# Designing a nanobody against a DprA winged helix domain

A phenylalanine on one of the target's helices lies amid all three binding loops of the starting nanobody. The target is a DprA winged helix domain-containing protein from Eubacteriales.

Target sequence: MDEELFRHLVFLEKDSGIDMEEFIKLGYFIRCNDTVYRTEKLEEELKEFIEVKKESLFAAIKELGSAKDINKVMELAGIQQFITFSILADELVREGRIVKDKENICLLK

Starting nanobody: QLQLVESGGGLVQAGGSMRLSCAASRNIDRYVLGWHRQAPGKQRELVAKIYLGVTEYADSVKGRFTISRDNTKNTVYLQMNSLKVEDTAVYYCAARPLFSTPEYWGQGTQVTVSS

The predicted pose of the binder on its target:
């Protein structure tokens, strides 16, 4: 899973890329009677992508001492899209590992 | 369960502006929020989506429409400027959890653009 596919999974967009039928072909969803369910493959790949990128983001914030320059943090973490950064930073906040105050991000040990 | 109620629709002249509101029954911070529309005899189509401040728009509305949200009021907005007759439709608010397929839908609000 790369960031482009991740973005498509965030928005589930029909018009600008991969649609639901393509997600089903990739094995990420399965249709049963008119209801679409997430597969174990999707759960495992999302978990792995999020965990790996989240730790890379945290390590980048730790190395820079803060996240005042979001572009430098993203570059060091190997994150190219702001939606990826936003979701991962939100996860780190929920885990109590960083604090986000408007435009500032600070480490919690 | 999440309930969504749209408001702000009505009649407007071409070239005019209108703002739609969608009130949610609970916190919407971690939902992908969107506006869709359905014109008479047409399929429902995406207008705009927003998640964590990141927005996406249908090509037909880029530069004219702006989606936004106010998490303190559990409300999502659609600011529609430079309205065209082709924008005439029922507008629906939609919300879903991240990476999920089931969506919550409002009842819709009619927008009619007259020339």

That phenylalanine is target F11. Numbering is sequential along each chain, not an antibody scheme, and residues belong to the binder unless marked as the target's. All structures here are modelled, so every effect on binding is a prediction, not a measurement. Each trial mutates the incumbent, the best design so far, and its mutations carry forward only where stated.

## Trial 1

Q: What does T55E+F99I do to the starting design?

A: The modelled interface deteriorates. In CDR3, F99 nestles against target F6, L9, V10 and L46, whereas I99, in a shifted pose, meets target R38, E43, L46, K47 and I50. Position 55 in CDR2 makes no lasting contact either way, so the lost ring is the likelier cause.

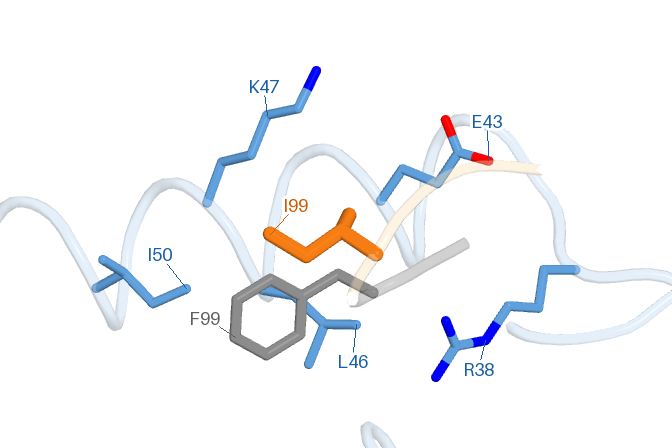
F99I near target R38, L46 and I50, with the old binder overlaid on the new pose (old side chain gray, new orange, target blue). In every panel, a dashed line is a polar contact in that particular model; the text follows the consensus of the predictions, so the two can differ.

## Trial 2

Q: How does S100L+T101Q in CDR3 fare?

A: Computed binding drops sharply, and no reliable pose emerges. S100 only grazes target L12, while T101 rests on target F29 and V36 and hydrogen-bonds to the latter's backbone. The longer replacements may fit poorly beside these strands.

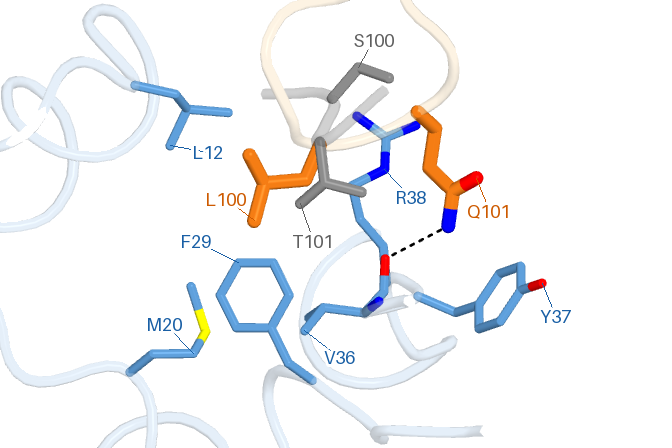
S100L+T101Q beside target L12, F29, V36 and R38.

## Trial 3

Q: What follows from Y51F+E56R+S100E?

A: The set is predicted to be very harmful. In CDR2, Y51 contacts target F11 and I87, and E56 forms a salt bridge with target R7. The variant cannot be placed with confidence, so contacts cannot separate the lost hydroxyl from the charge changes.

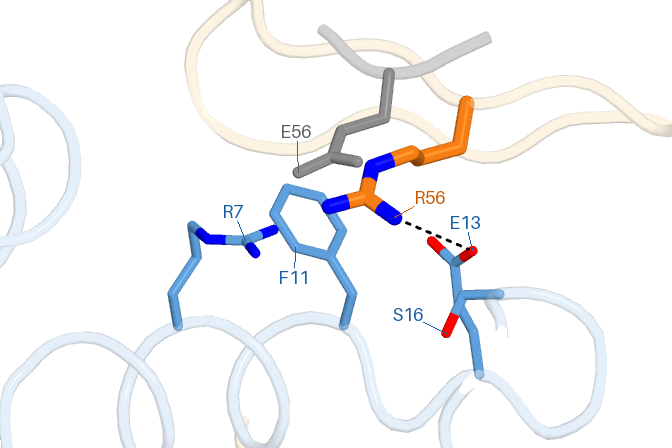
E56R with target R7, F11, E13 and S16.

## Trial 4

Q: What about Y51L+E56R+T101V?

A: It is predicted to be harmless, without a clear gain. L51 keeps the tyrosine's partners and adds target I83. R56 trades the salt bridge to target R7 for bridges to target E13 and D15. V101 retains threonine's packing without its hydrogen bond. Gains and losses may cancel.

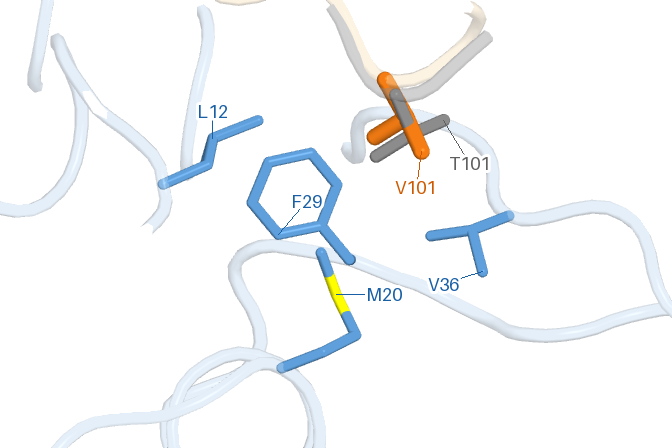
T101V among target L12, M20, F29 and V36.

## Trial 5

Q: How does the design respond to R30Y+V32P in CDR1?

A: The modelled interface deteriorates severely, leaving the pose uncertain. Tyrosine cannot reproduce R30's salt bridge to target D90, and proline may distort the backbone where V32 meets target F11. Either could be responsible.

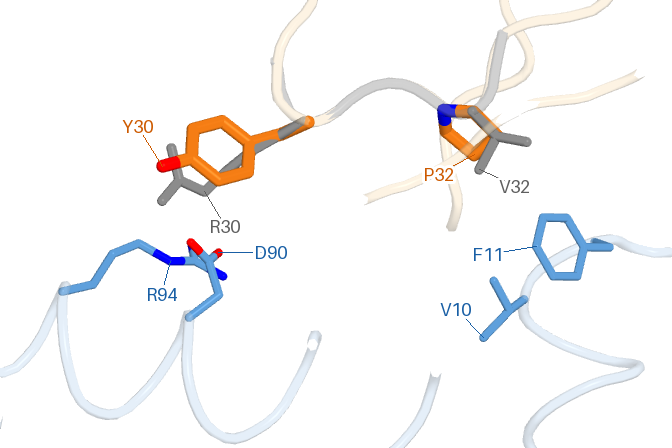
R30Y+V32P overlaid on the earlier pose, near target V10, F11, D90 and R94.

## Trial 6

Q: What is expected of R30N+V54M+E56R?

A: It is expected to hurt badly, and yields no convincing complex. R30 loses the charge that pairs with target D90, while methionine may crowd the spot where CDR2's V54 touches target F82 and I83. Trial 4 tolerates E56R, which points toward the other mutations or the combination.

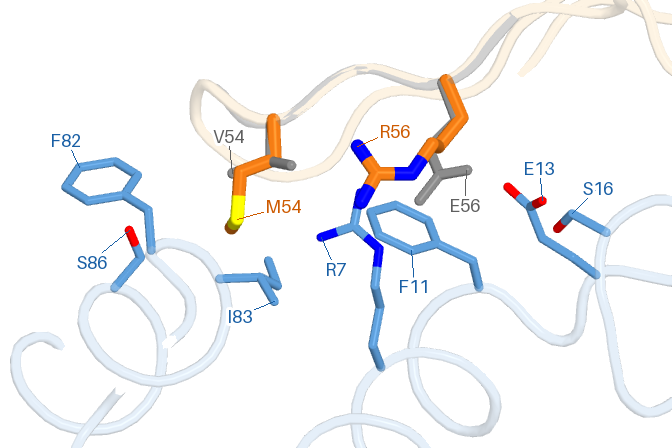
V54M+E56R superimposed on the earlier pose, with target R7, E13, F82 and I83.

## Trial 7

Q: What happens with R96N+L98V+F99R in CDR3?

A: Computed binding falls steeply, with no dependable pose. R96 hydrogen-bonds to the backbone of target V10 and F11, probably beyond asparagine's reach. L98, which leans on target V10, is shortened, and F99R brings charge to a hydrophobic patch.

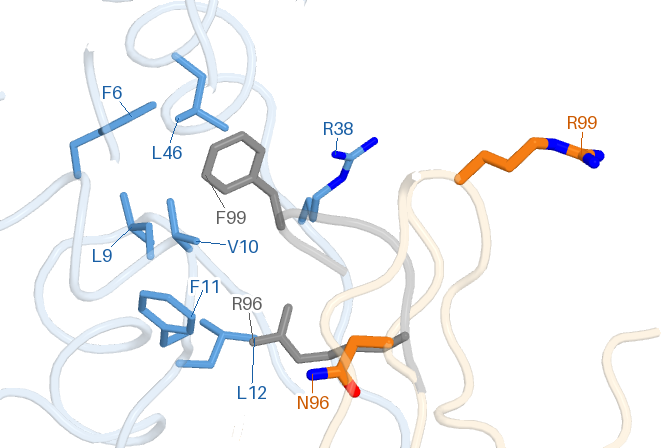
R96N+F99R placed on the earlier pose, beside target F6, V10, F11 and L46.

## Trial 8

Q: And R96I+L98K+F99Q, at the same positions?

A: This too is predicted to be very harmful, and its placement is unresolved. Isoleucine cannot supply R96's side-chain hydrogen bonds, and lysine and glutamine presumably suit the nonpolar surface around target V10 poorly.

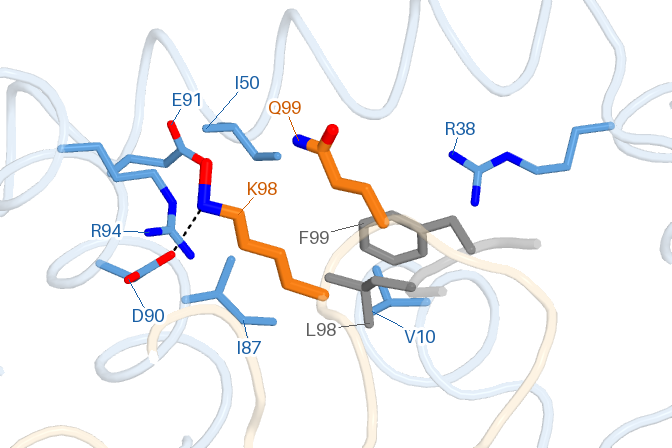
L98K+F99Q with target V10, R38, I50, I87 and D90.

## Trial 9

Q: Where does Y51E+L52K in CDR2 lead?

A: Computed binding goes far down, and the model settles on no clear pose. Y51 covers target F11 and I87, while L52 lies against target S86, I87 and D90. Burying new charges here probably costs more than pairing lysine with that aspartate could repay.

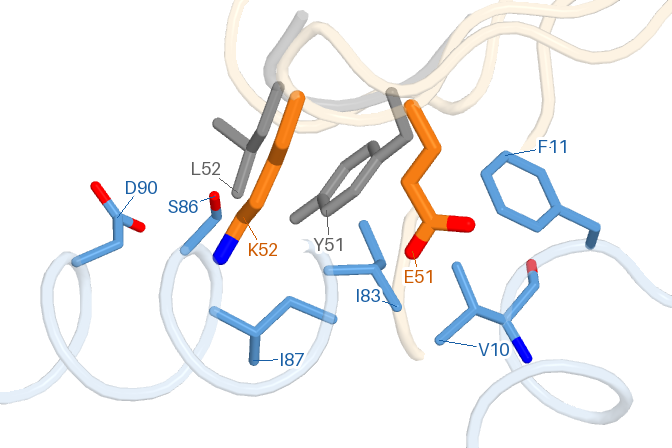
Y51E+L52K overlaid on the earlier pose, near target F11, S86, I87 and D90.

## Trial 10

Q: What is the effect of R30N+R96W?

A: The pair is expected to hurt greatly, with no trustworthy pose to inspect. Both arginines make polar contacts, R30 with target D90 and R96 with the target backbone. Their replacements lack the charge and flexible reach that probably support those contacts.

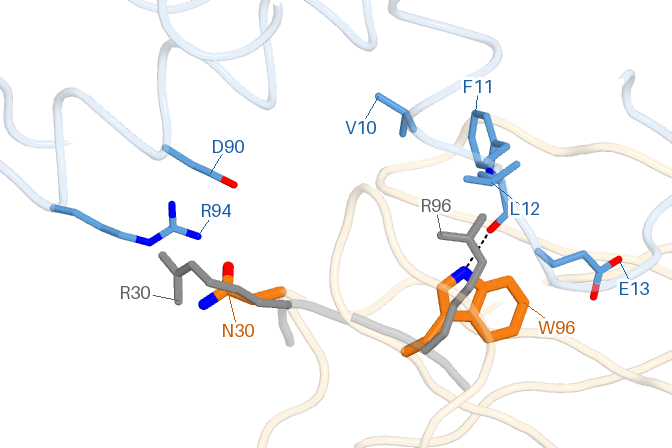
R30N+R96W with target V10, F11, D90 and R94.

## Trial 11

Q: How does L52V+L98I compare with the incumbent?

A: Computed binding goes down. I98 still touches target V10, but V52 keeps only target S86, giving up target I87 and D90. Elsewhere, losses include the hydrogen bond from CDR2's K49 to the backbone of target F11. Valine may be too short at 52.

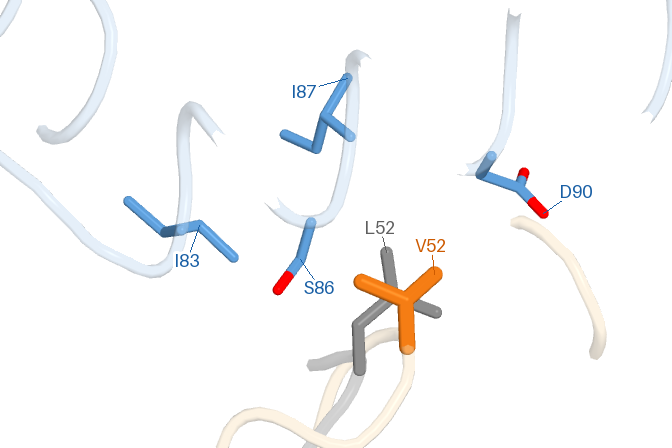
L52V beside target I83, S86, I87 and D90.

## Trial 12

Q: What comes of V54W+R96E+L98F?

A: The modelled interface deteriorates drastically, and no credible pose remains. Glutamate cannot donate R96's hydrogen bonds to the target backbone. Large rings may also overfill the spaces where V54 meets target F82 and I83 and L98 meets target V10.

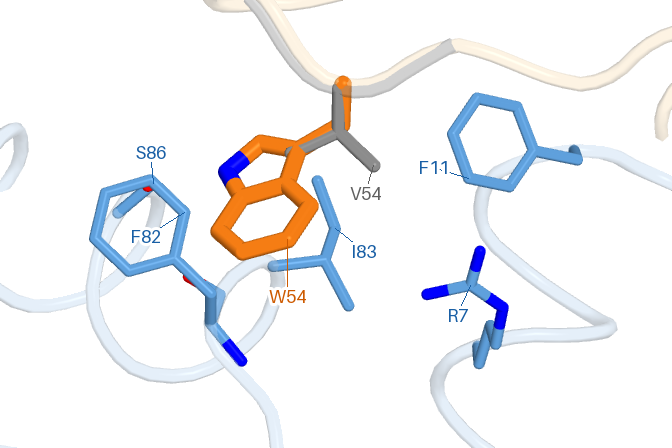
V54W superimposed on the earlier pose, near target F11, F82 and I83.

## Trial 13

Q: How does L52N+E56R+P102E fare?

A: Computed binding goes up, making this the new incumbent. N52 replaces leucine's nonpolar contact with hydrogen bonds to target S86 and D90. R56 forms a salt bridge with target E13, which previously faced a like charge, though it now sits near the positive target R7. Position 102 in CDR3 has no persistent contact, and T101 loses its packing against target V36. Better polar matching plausibly explains the gain, but no mutation is tested alone.

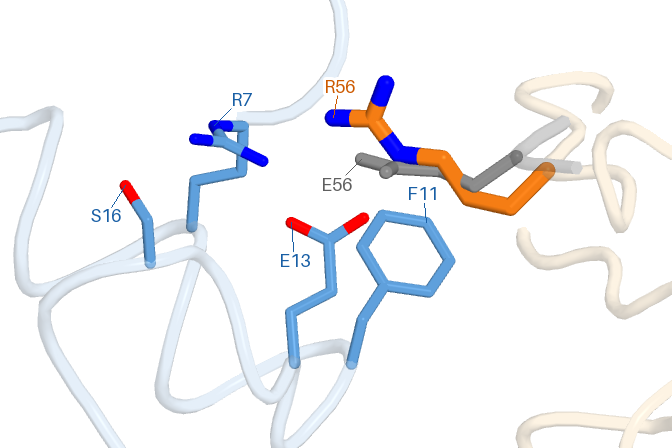
E56R beside target R7, F11, E13 and S16.

## Trial 14

Q: What does Y51F+N52L+S100Q do to this incumbent?

A: It is predicted to be harmful. F51 adds contact with target V10 and Q100 settles against target R38, but restoring leucine at 52 removes the hydrogen bonds to target S86 and D90. Those bonds seem to outweigh the extra packing.

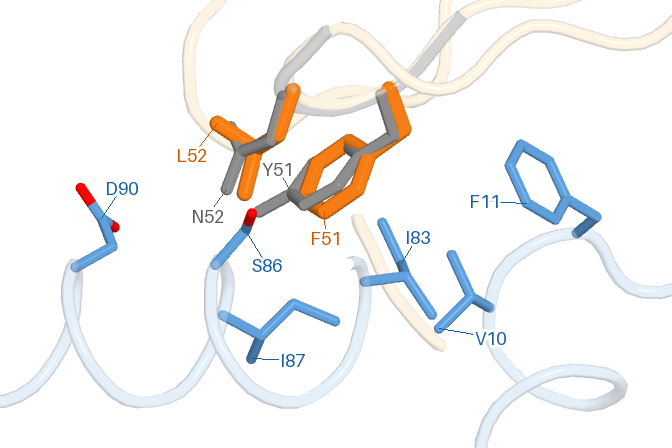
Y51F+N52L with target V10, F11, S86, I87 and D90.

## Trial 15

Q: What happens with T55P+T101V?

A: The modelled interface improves, and both mutations join the incumbent. Valine gives up threonine's backbone hydrogen bond but packs against target V36 as well as target F29, a sensible match for these nonpolar strand residues. P55 stays out of steady contact, yet might stiffen CDR2. Either could contribute, and T101V also appears in the neutral trial 4, so context may matter.

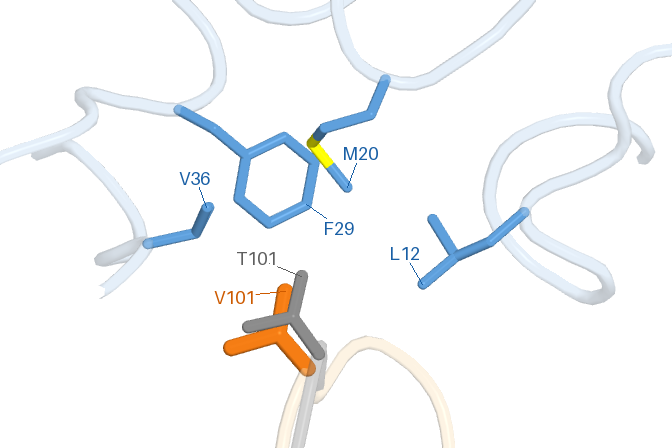
T101V beside target L12, M20, F29 and V36.

## Trial 16

Q: What is expected of V32P+N52I+L98A?

A: It is expected to hurt severely, leaving the complex ill defined. Isoleucine cannot make N52's hydrogen bonds, alanine trims the side chain touching target V10 and I87, and proline may disturb V32's seat on target V10 and F11.

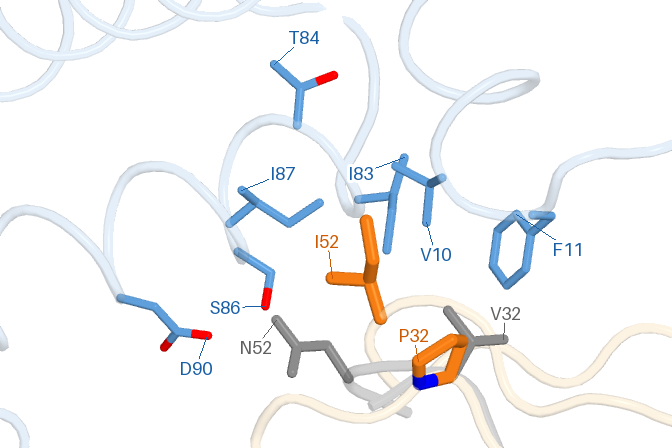
V32P+N52I placed on the earlier pose, near target V10, F11, S86 and D90.

## Trial 17

Q: Where does K49F+V101Y lead?

A: Computed binding goes down. Y101 extends valine's contacts to target L12 and M20, but F49 lacks lysine's hydrogen bond to the backbone of target F11, and V32 and Y51 lose contact with that residue. The looser hold there may outweigh the gain at 101.

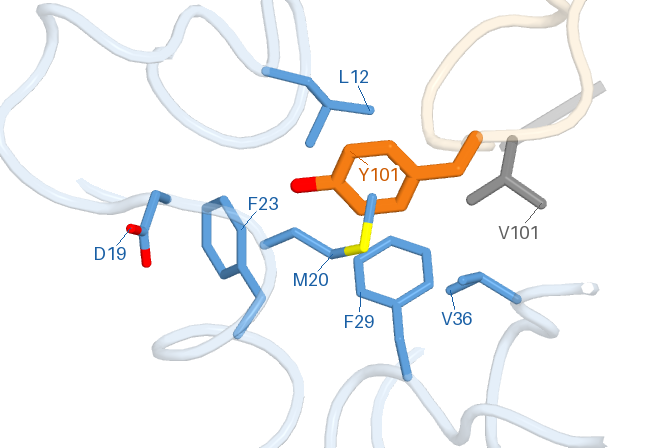
V101Y among target L12, M20, F29 and V36.

## What this target wants

The best design comes from trial 15 and carries L52N+T55P+E56R+T101V+P102E. Its predicted binding is far better than the starting design's, with moderate confidence in the modelled interface.

Final nanobody: QLQLVESGGGLVQAGGSMRLSCAASRNIDRYVLGWHRQAPGKQRELVAKIYNGVPRYADSVKGRFTISRDNTKNTVYLQMNSLKVEDTAVYYCAARPLFSVEEYWGQGTQVTVSS

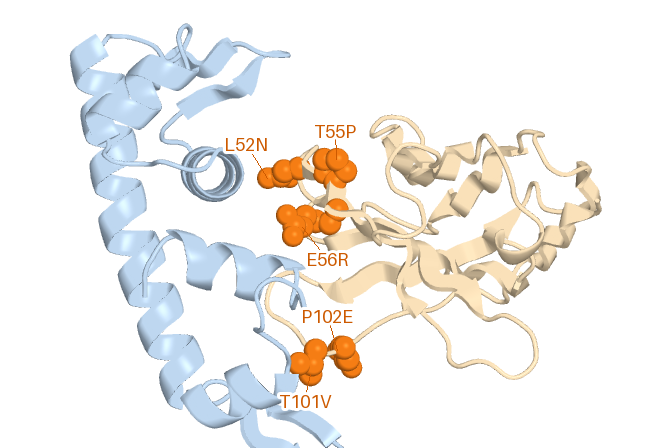
The final complex, with the target pale blue, the binder pale orange and the mutated side chains as orange spheres.

Because mutations always come in groups, preferences at single positions are inferences. The predictions favor enclosing target V10 and F11 with the nonpolar surfaces of V32, Y51, V54 and L98, while the long donors K49 and R96 reach the target backbone. They also favor an aromatic F99 against target F6, L9, V10 and L46.

Around that core, they favor a small hydrogen-bonding residue at 52 for target S86 and D90, and a compact hydrophobic one at 101 for target F29 and V36. Arginine at 56 can pair with target E13 and D15, though its value depends on the accompanying mutations. R30 appears worth keeping, even though its salt bridge is absent from the final model.

The predictions argue against replacing R96, putting proline at 32, enlarging 54, or introducing charge at 51, 98 or 99. Extra packing appears to be a poor trade when it costs the hydrogen bonds made at 49 or 52.